# Designing a minibinder for a putative pre-16S rRNA nuclease

How does a small helical protein cover exposed aliphatic side chains while satisfying the charges and backbone groups among them? That is the problem posed by this site on a putative pre-16S rRNA nuclease from Actinomycetes.

Target sequence: MRTGARIAVDVGEVRVGVARSDSAGILATPVGTFQRHKDDFSAVISLVHELDALEVIVGLPLNMDGSEGKSAKNARRWARRVARRIYPVSVRLVDERLSTVSAHSLLHQAGRKEITHRSVIDQVAAVIILESALAQERSTLAPPGELVEIQEN

Starting binder, 90 residues: MSPAEELFRERLRRNPEALASYRERFREAIESGLGEEFLERMEEAAEAAGLDPSRPFSELSDEEAIEELARMVTTDEQDPEQRELLDRLQ

The predicted pose of the binder on its target:
């Protein structure tokens, strides 16, 4: 396992959910929810600097058959924009299908019927993405997912 | 108790694979010498809860382990630098 805090992001249409880890990669903790096209980039960039983050992990929401739909393309575009801003800190895309339980399913099973918990759902989705990434790195002894490449001018 | 902390507890209760992954990551960190900061945070959480901080995480029951991890989630929300950042953005 590499040393350093990881930051994970669940990129939605309206909001992004953010989670972080400790430097040993043990516990994934919710951070917050931020608005697309407002504070989403600045929040993540500030967190990268505050934590001296090793890496940013962005969930890749593939279709069930592994193809990329609009959500996956949106996540890739968002990730490329962050990667350019935080260089040389890496950004990696991690397949969300590798998670065993969704945040929506967990909220429903916990008996919570409050729609007002949308920010909680987004943050927990980011926690689940981060846990999956940490488990993949532990299992493979390599960085998780697909590295987001940037072009130099 | 925050809604995010409550959901964290419930997820681990309902998903033993998630808890097992935490136990494996913690064991691996200890074996690699990287877990000392995390151990200190666990001991602080145990003391705050009135629990015995000398018990190894590997000896905790599933419910005890879930409670310790959940308390650490709340402690991270109290980090002054993280709280100040979130306040500025909200």
């Amino acid at each position: 396992m590499r040393t350093g805090a990881r930051i994970a992001v669940d990129v939605g249409e309206v909001r992004v959910g953010v989670a972080r880890s400790d430097s040993a990669g043990i516990l994934a903790t919710p951070v917050g929810t931020f608005q697309r096209h407002k504070d989403d980039f600045s929040a993540v960039i500030s967190l990268v600097h505050e934590l001296d983050a090793l890496e940013v992990i962005v969930g890749l929401p593939l279709n069930m058959d592994g193809s990329e739909g609009k959500s996956a393309k949106n996540a890739r575009r968002w990730a490329r924009r962050v990667a350019r801003r935080i260089y040389p800190v890496s950004v990696r895309l991690v397949d969300e299908r590798l998670s065993t339980v969704s945040a929506h399913s967990l909220l429903h099973q916990a008996g919570r019927k409050e729609i007002t918990h949308r920010s909680v759902i987004d943050q927990v989705a980011a926690v689940i993405i981060l846990e999956s990434a940490l488990a993949q790195e532990r299992s493979t002894l390599a960085p998780p997912g697909e590295l987001v490449e940037i072009q130099e001018n | 108790m925050s809604p995010a902390e409550e959901l964290f507890r419930e997820r681990l209760r309902r998903n033993p694979e998630a808890l097992a992954s935490y136990r494996e990551r913690f064991r691996e960190a200890i074996e690699s010498g990287l877990g000392e900061e995390f151990l200190e945070r666990m001991e602080e959480a145990a003391e705050a809860a009135g629990l015995d901080p000398s018990r190894p995480f590997s000896e905790l029951s599933d419910e005890e382990a879930i409670e310790e991890l959940a308390r650490m989630v709340t402690t991270d929300e109290q980090d002054p630098e993280q709280r100040e950042l979130l306040d500025r953005l909200q």

Nothing here is measured: all structures and effects on binding are computed predictions. Each candidate modifies the running best, initially the starting binder. Residues belong to the binder unless identified as the target's.

## 1. p.Tyr22Leu + p.Leu85His

Tyr22 lies against target Ile26 and Leu27 and hydrogen-bonds to target Glu131, while Leu85 touches target Ser46 and Leu47. Does this candidate show enhanced affinity over the running best?

No, predicted affinity is greatly diminished, and no reliable bound structure emerges. Removing the phenol and making a hydrophobic contact more polar could both contribute.

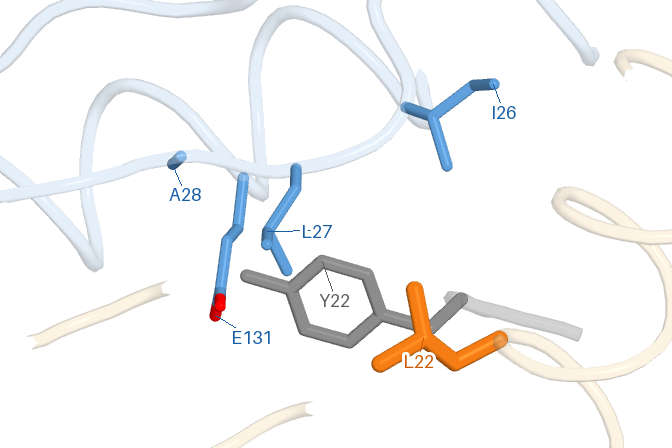
The p.Tyr22Leu site, with the old side chain gray, the new one orange, and target Ile26, Leu27 and Glu131 blue. Only one of the repeated predictions is pictured each time, with dashes for its possible hydrogen bonds; the discussion ignores those that don't recur across predictions.

## 2. p.Met72Leu + p.Gln82Asp

Met72 rests on target Leu27, and Gln82 hydrogen-bonds to target Arg20. Is this a gain-of-affinity pair?

No, it reduces predicted affinity, and the binder's placement is uncertain. Both replacements are shorter and may fail to reach their partners.

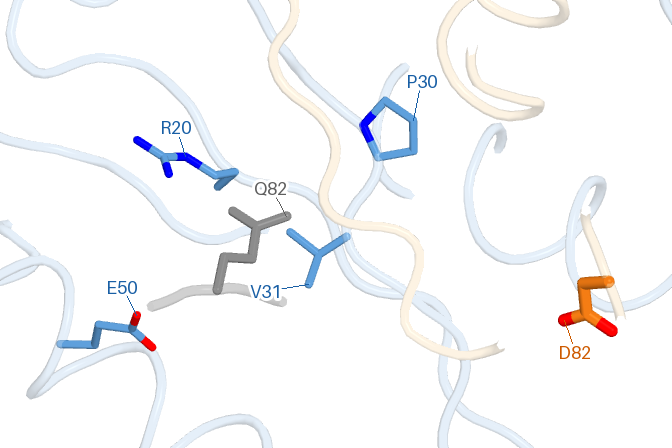
The p.Gln82Asp substitution, overlaid on the earlier pose, near target Arg20 and Glu50.

## 3. p.Ala4Trp + p.Arg11Lys

In helix 1, Ala4 touches target Pro30, while Arg11 lies along target Leu106 and Ile128 and forms a salt bridge with target Glu131. Does this candidate lose or gain affinity?

Neither: the prediction is about the same, so the running best stands. Trp4 reaches target Pro30, Val124 and Val127. Lys11 only grazes target Glu131, which now pairs with Arg25. The added packing may offset the losses, which include Phe8's contact with target Leu27.

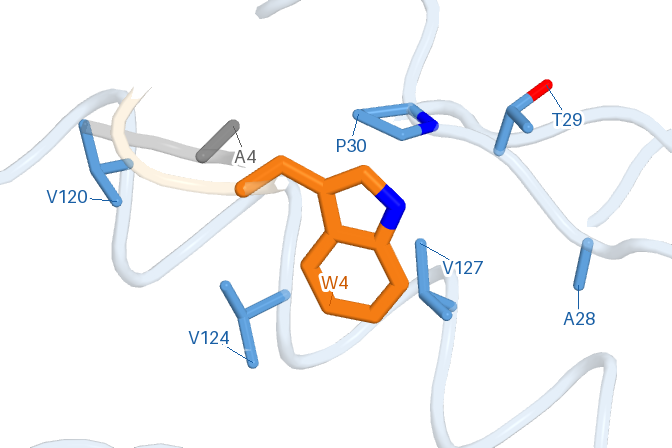
The p.Ala4Trp substitution with target Pro30, Val124 and Val127.

## 4. p.Phe8Glu + p.Arg14Asn

Phe8 sits against target Leu27, and Arg14 hydrogen-bonds to target Gln109. Is this candidate a stronger binder than the running best?

No, it is predicted to be much weaker, with no dependable binding geometry. A carboxylate beside a leucine is plausibly costly to desolvate, though the shorter side chain at position 14 may also matter.

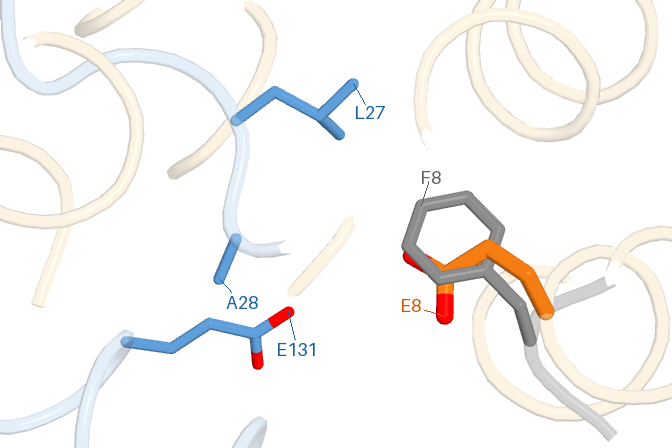
The p.Phe8Glu substitution, overlaid on the earlier pose, near target Leu27 and Glu131.

## 5. p.Val73Gln + p.Asp76Ala

In helix 4, Val73 contacts target Thr29 and Pro30, and Asp76 hydrogen-bonds to that threonine. Is the pair favourable or unfavourable for binding?

Unfavourable, according to the prediction. The new contacts are uncertain, but alanine cannot keep the side-chain hydrogen bond, and glutamine may suit the proline ring less well than valine does.

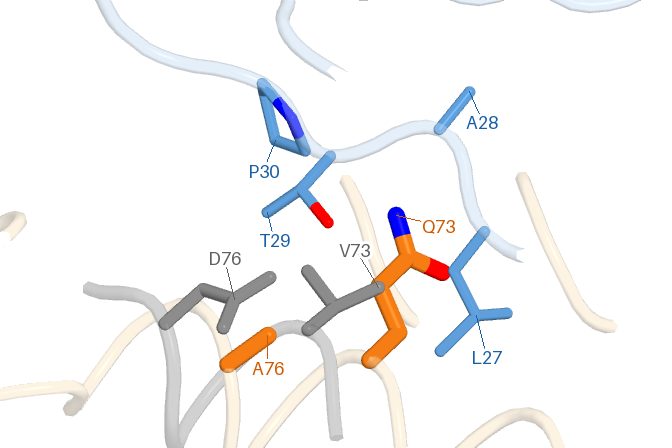
The p.Val73Gln + p.Asp76Ala pair beside target Thr29 and Pro30.

## 6. p.Leu34Tyr + p.Leu85Phe

Leu34 skims target Met1, Thr3 and Ala24, while Leu85 meets target Ser46 and Leu47. Do these aromatic replacements enhance affinity?

No, computed affinity is diminished, and the complex has no trustworthy arrangement. Both histidine and phenylalanine at position 85 accompany losses, suggesting that rings fit poorly there, although neither is tested alone.

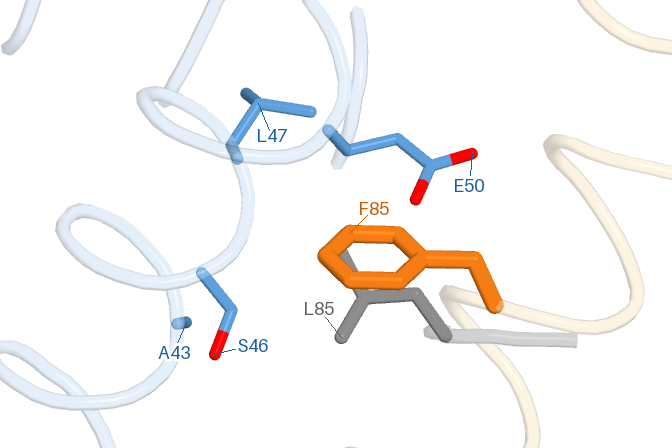
The p.Leu85Phe substitution with target Ala43, Ser46, Leu47 and Glu50.

## 7. p.Glu24Gln + p.Arg25Tyr

In helix 2, Glu24 brushes target Arg138. Arg25 hydrogen-bonds to the backbone of target Ile26 and lies against target Leu134 and Arg138. Are these gain-of-affinity substitutions?

No, they reduce modelled affinity, leaving the binding mode unclear. A rigid tyrosine probably cannot reproduce arginine's flexible stem and hydrogen-bonding tip.

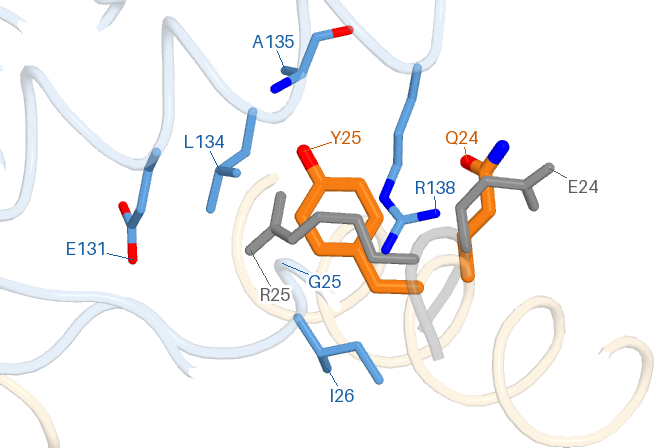
The p.Glu24Gln + p.Arg25Tyr pair with target Ile26, Leu134 and Arg138.

## 8. p.Arg25Met + p.Phe38Met

Arg25 and Phe38 both touch target Ile26, and Phe38 also covers target Leu27. Is affinity lost or gained relative to the running best?

Predicted affinity is lost, and no clear pose results. Methionine offers neither arginine's hydrogen-bond donors nor phenylalanine's flat face, so either substitution could be responsible.

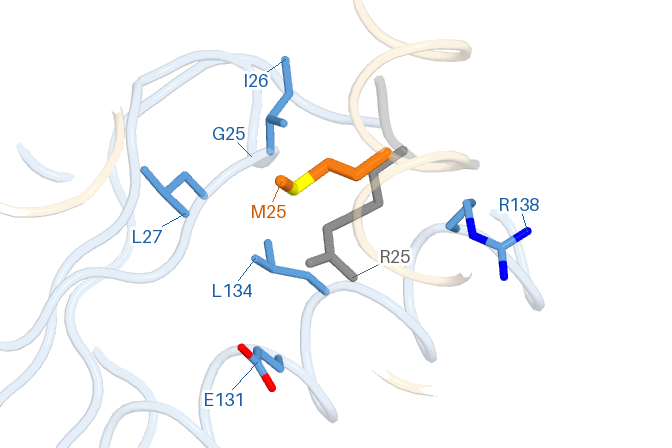
The p.Arg25Met substitution, overlaid on the earlier pose, near target Ile26, Leu134 and Arg138.

## 9. p.Arg11Lys + p.Arg14Pro

Arg11 pairs with target Glu131, and Arg14 contacts target Gln109. Does this candidate bind more strongly?

No, it is expected to bind more weakly, and its contacts cannot be assigned. Since candidate 3 tolerates Lys11, suspicion falls on proline, which may distort the end of helix 1. However, Trp4 could have masked a cost of lysine there.

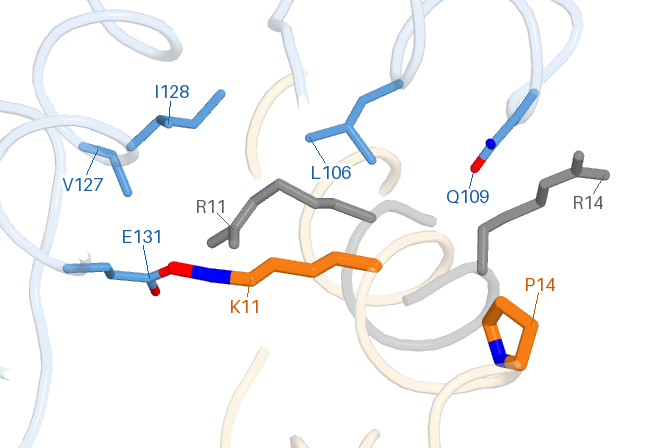
The p.Arg11Lys + p.Arg14Pro pair with target Leu106, Gln109 and Glu131.

## 10. p.Asp79Ser + p.Leu86Gln

Loop residue Asp79 has no lasting target contact, and Leu86 in helix 5 rests on target Val31. Are these substitutions favourable or unfavourable?

Favourable for predicted binding, and this candidate becomes the running best. Gln86 hydrogen-bonds to the backbone of target Val31, while Ser79 lightly touches target Glu50. Satisfying an exposed strand backbone may help, as may removing a negative charge near a glutamate.

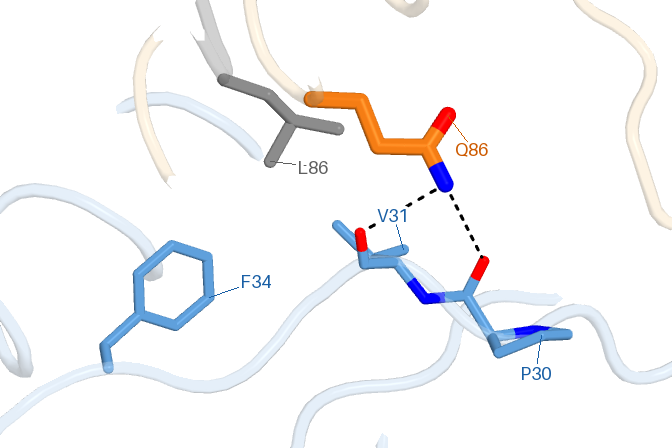
The p.Leu86Gln substitution with target Pro30, Val31 and Phe34.

## 11. p.Glu6Lys + p.Glu37Lys

In the running best, Glu6 has no persistent target partner, and Glu37 hydrogen-bonds to target Ser23. Does reversing both charges enhance affinity?

No, predicted affinity is diminished. Lys6 just reaches target Ala110, and Lys37 loses the hydrogen bond. That loss may contribute, along with Arg25 now lying close to the like-charged target Arg138.

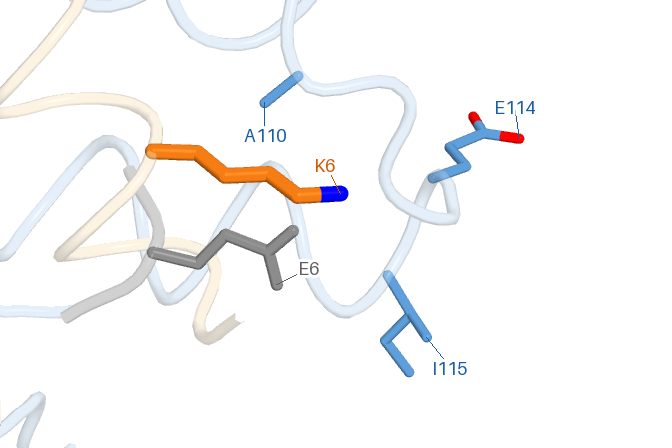
The p.Glu6Lys substitution with target Ala110, Glu114 and Ile115.

## 12. p.Ser58Leu + p.Glu77Leu

Neither Ser58, in a loop, nor Glu77, in helix 4, consistently touches the target. Is this a gain-of-affinity pair?

Yes, predicted affinity improves greatly, and both substitutions join the running best. Leu77 settles on target Pro30, while Leu58 makes no lasting target contact. Glu81 trades its proximity to target Glu50 for a salt bridge with target Arg20. Arg25 and Gln82 gain hydrogen bonds to the backbones of target Gly25 and Pro30, respectively, although Glu37 loses its bond to target Ser23. Covering the proline may seat the neighbouring helix better, but an indirect contribution from Leu58 cannot be excluded.

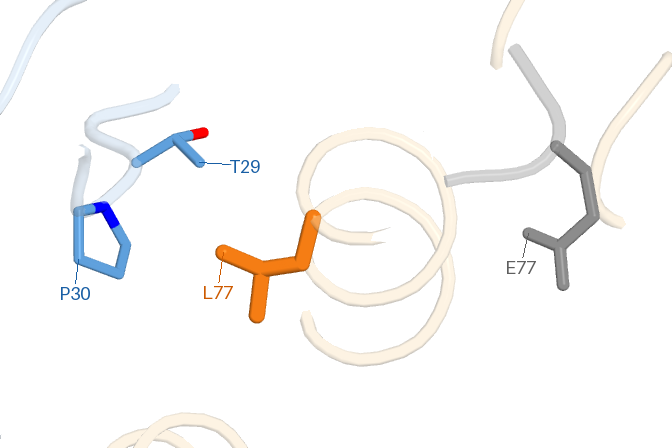
The p.Glu77Leu substitution beside target Thr29 and Pro30, with the old binder overlaid on the new pose.

## 13. p.Tyr22Gln + p.Asp76Glu

Tyr22 spans target Ile26, Leu27 and Glu131, and Asp76 hydrogen-bonds to target Thr29. Does the candidate lose or gain affinity?

It loses predicted affinity. Gln22 bonds to the backbone of target Ile26, and Glu76 pairs with target Arg20 while still touching target Thr29. These polar contacts apparently fail to repay the lost aromatic packing and original hydrogen bonds.

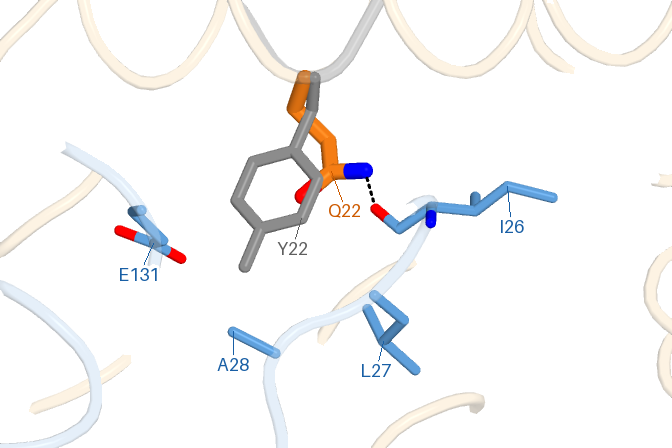
The p.Tyr22Gln substitution with target Ile26, Leu27 and Glu131.

## 14. p.Arg11Phe + p.Leu34Arg

Arg11 contacts target Ile128 and pairs with target Glu131, while Leu34 grazes target Met1, Thr3 and Ala24. Is this candidate a stronger binder?

No, it is modelled as much weaker. The binder shifts, Phe11 retains only target Ile128, and Arg34 brushes target Ile26. Pro3 and Tyr22 lose their packing against target Val120 and Ile26, respectively. Candidate 3 also gives up the position 11 salt bridge without a net penalty, so the wider displacement seems the likelier cause.

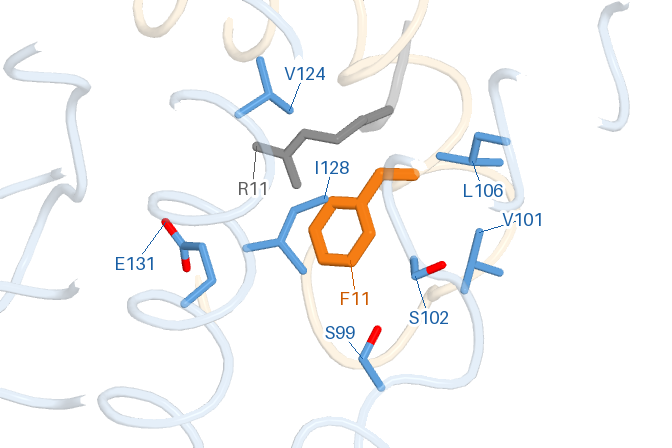
The p.Arg11Phe substitution with target Leu106, Ile128 and Glu131.

## 15. p.Arg14Ala + p.Asp76Val

Arg14 now only skims target Gln109, whereas Asp76 hydrogen-bonds to target Thr29. Is the pair favourable or unfavourable for binding?

Strongly unfavourable in the prediction. Ala14 has no stable target contact, Val76 touches the threonine without bonding to it, and Glu81 loses its salt bridge with target Arg20. Alanine, glutamate and valine at position 76 all accompany losses, which suggests that aspartate's hydrogen bond matters, though each comes with another substitution.

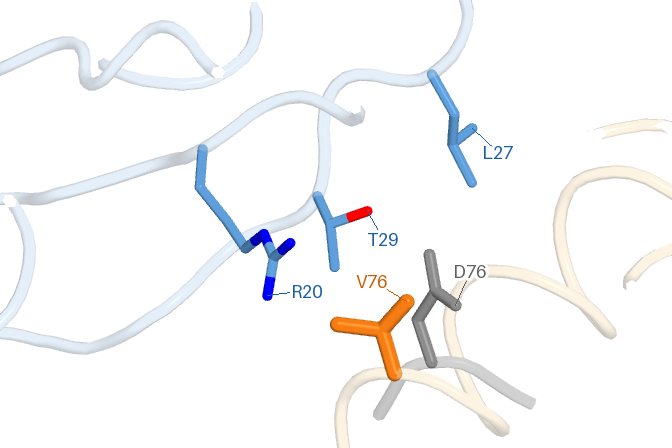
The p.Asp76Val substitution with target Arg20, Leu27 and Thr29.

## What this target wants from a binder

The overall best is candidate 12, carrying p.Ser58Leu + p.Glu77Leu + p.Asp79Ser + p.Leu86Gln. It is predicted to bind far better than the starting design, with a confidently modelled interface.

Final sequence: MSPAEELFRERLRRNPEALASYRERFREAIESGLGEEFLERMEEAAEAAGLDPSRPFLELSDEEAIEELARMVTTDLQSPEQRELQDRLQ

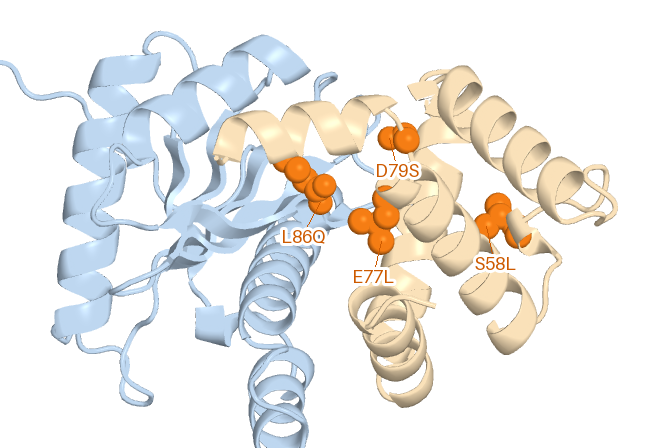
The final complex, with the target pale blue, the binder pale orange and the substituted side chains as orange spheres.

The predictions favour aromatic cover for target Ile26 and Leu27, supplied by Phe8, Tyr22 and Phe38. They also favour aliphatic packing: Leu7 on target Leu106 and Val124, Leu77 on target Pro30, and Leu85 and Leu89 around target Val31 and Leu47.

Around these patches, they favour polar groups of suitable reach: Arg11 and Tyr22 at target Glu131, Asp76 at target Thr29, Glu81 at target Arg20, and Arg25, Gln82 and Gln86 at the target's backbone. A neutral residue at position 79 may suit the nearby target Glu50.

Because every substitution is tested in a pair, individual assignments remain inferences. With that caveat, the predictions argue against replacing the central aromatics, Arg25 or Asp76, placing rings at position 85 or proline at position 14, and reversing the charges at positions 6 and 37 together.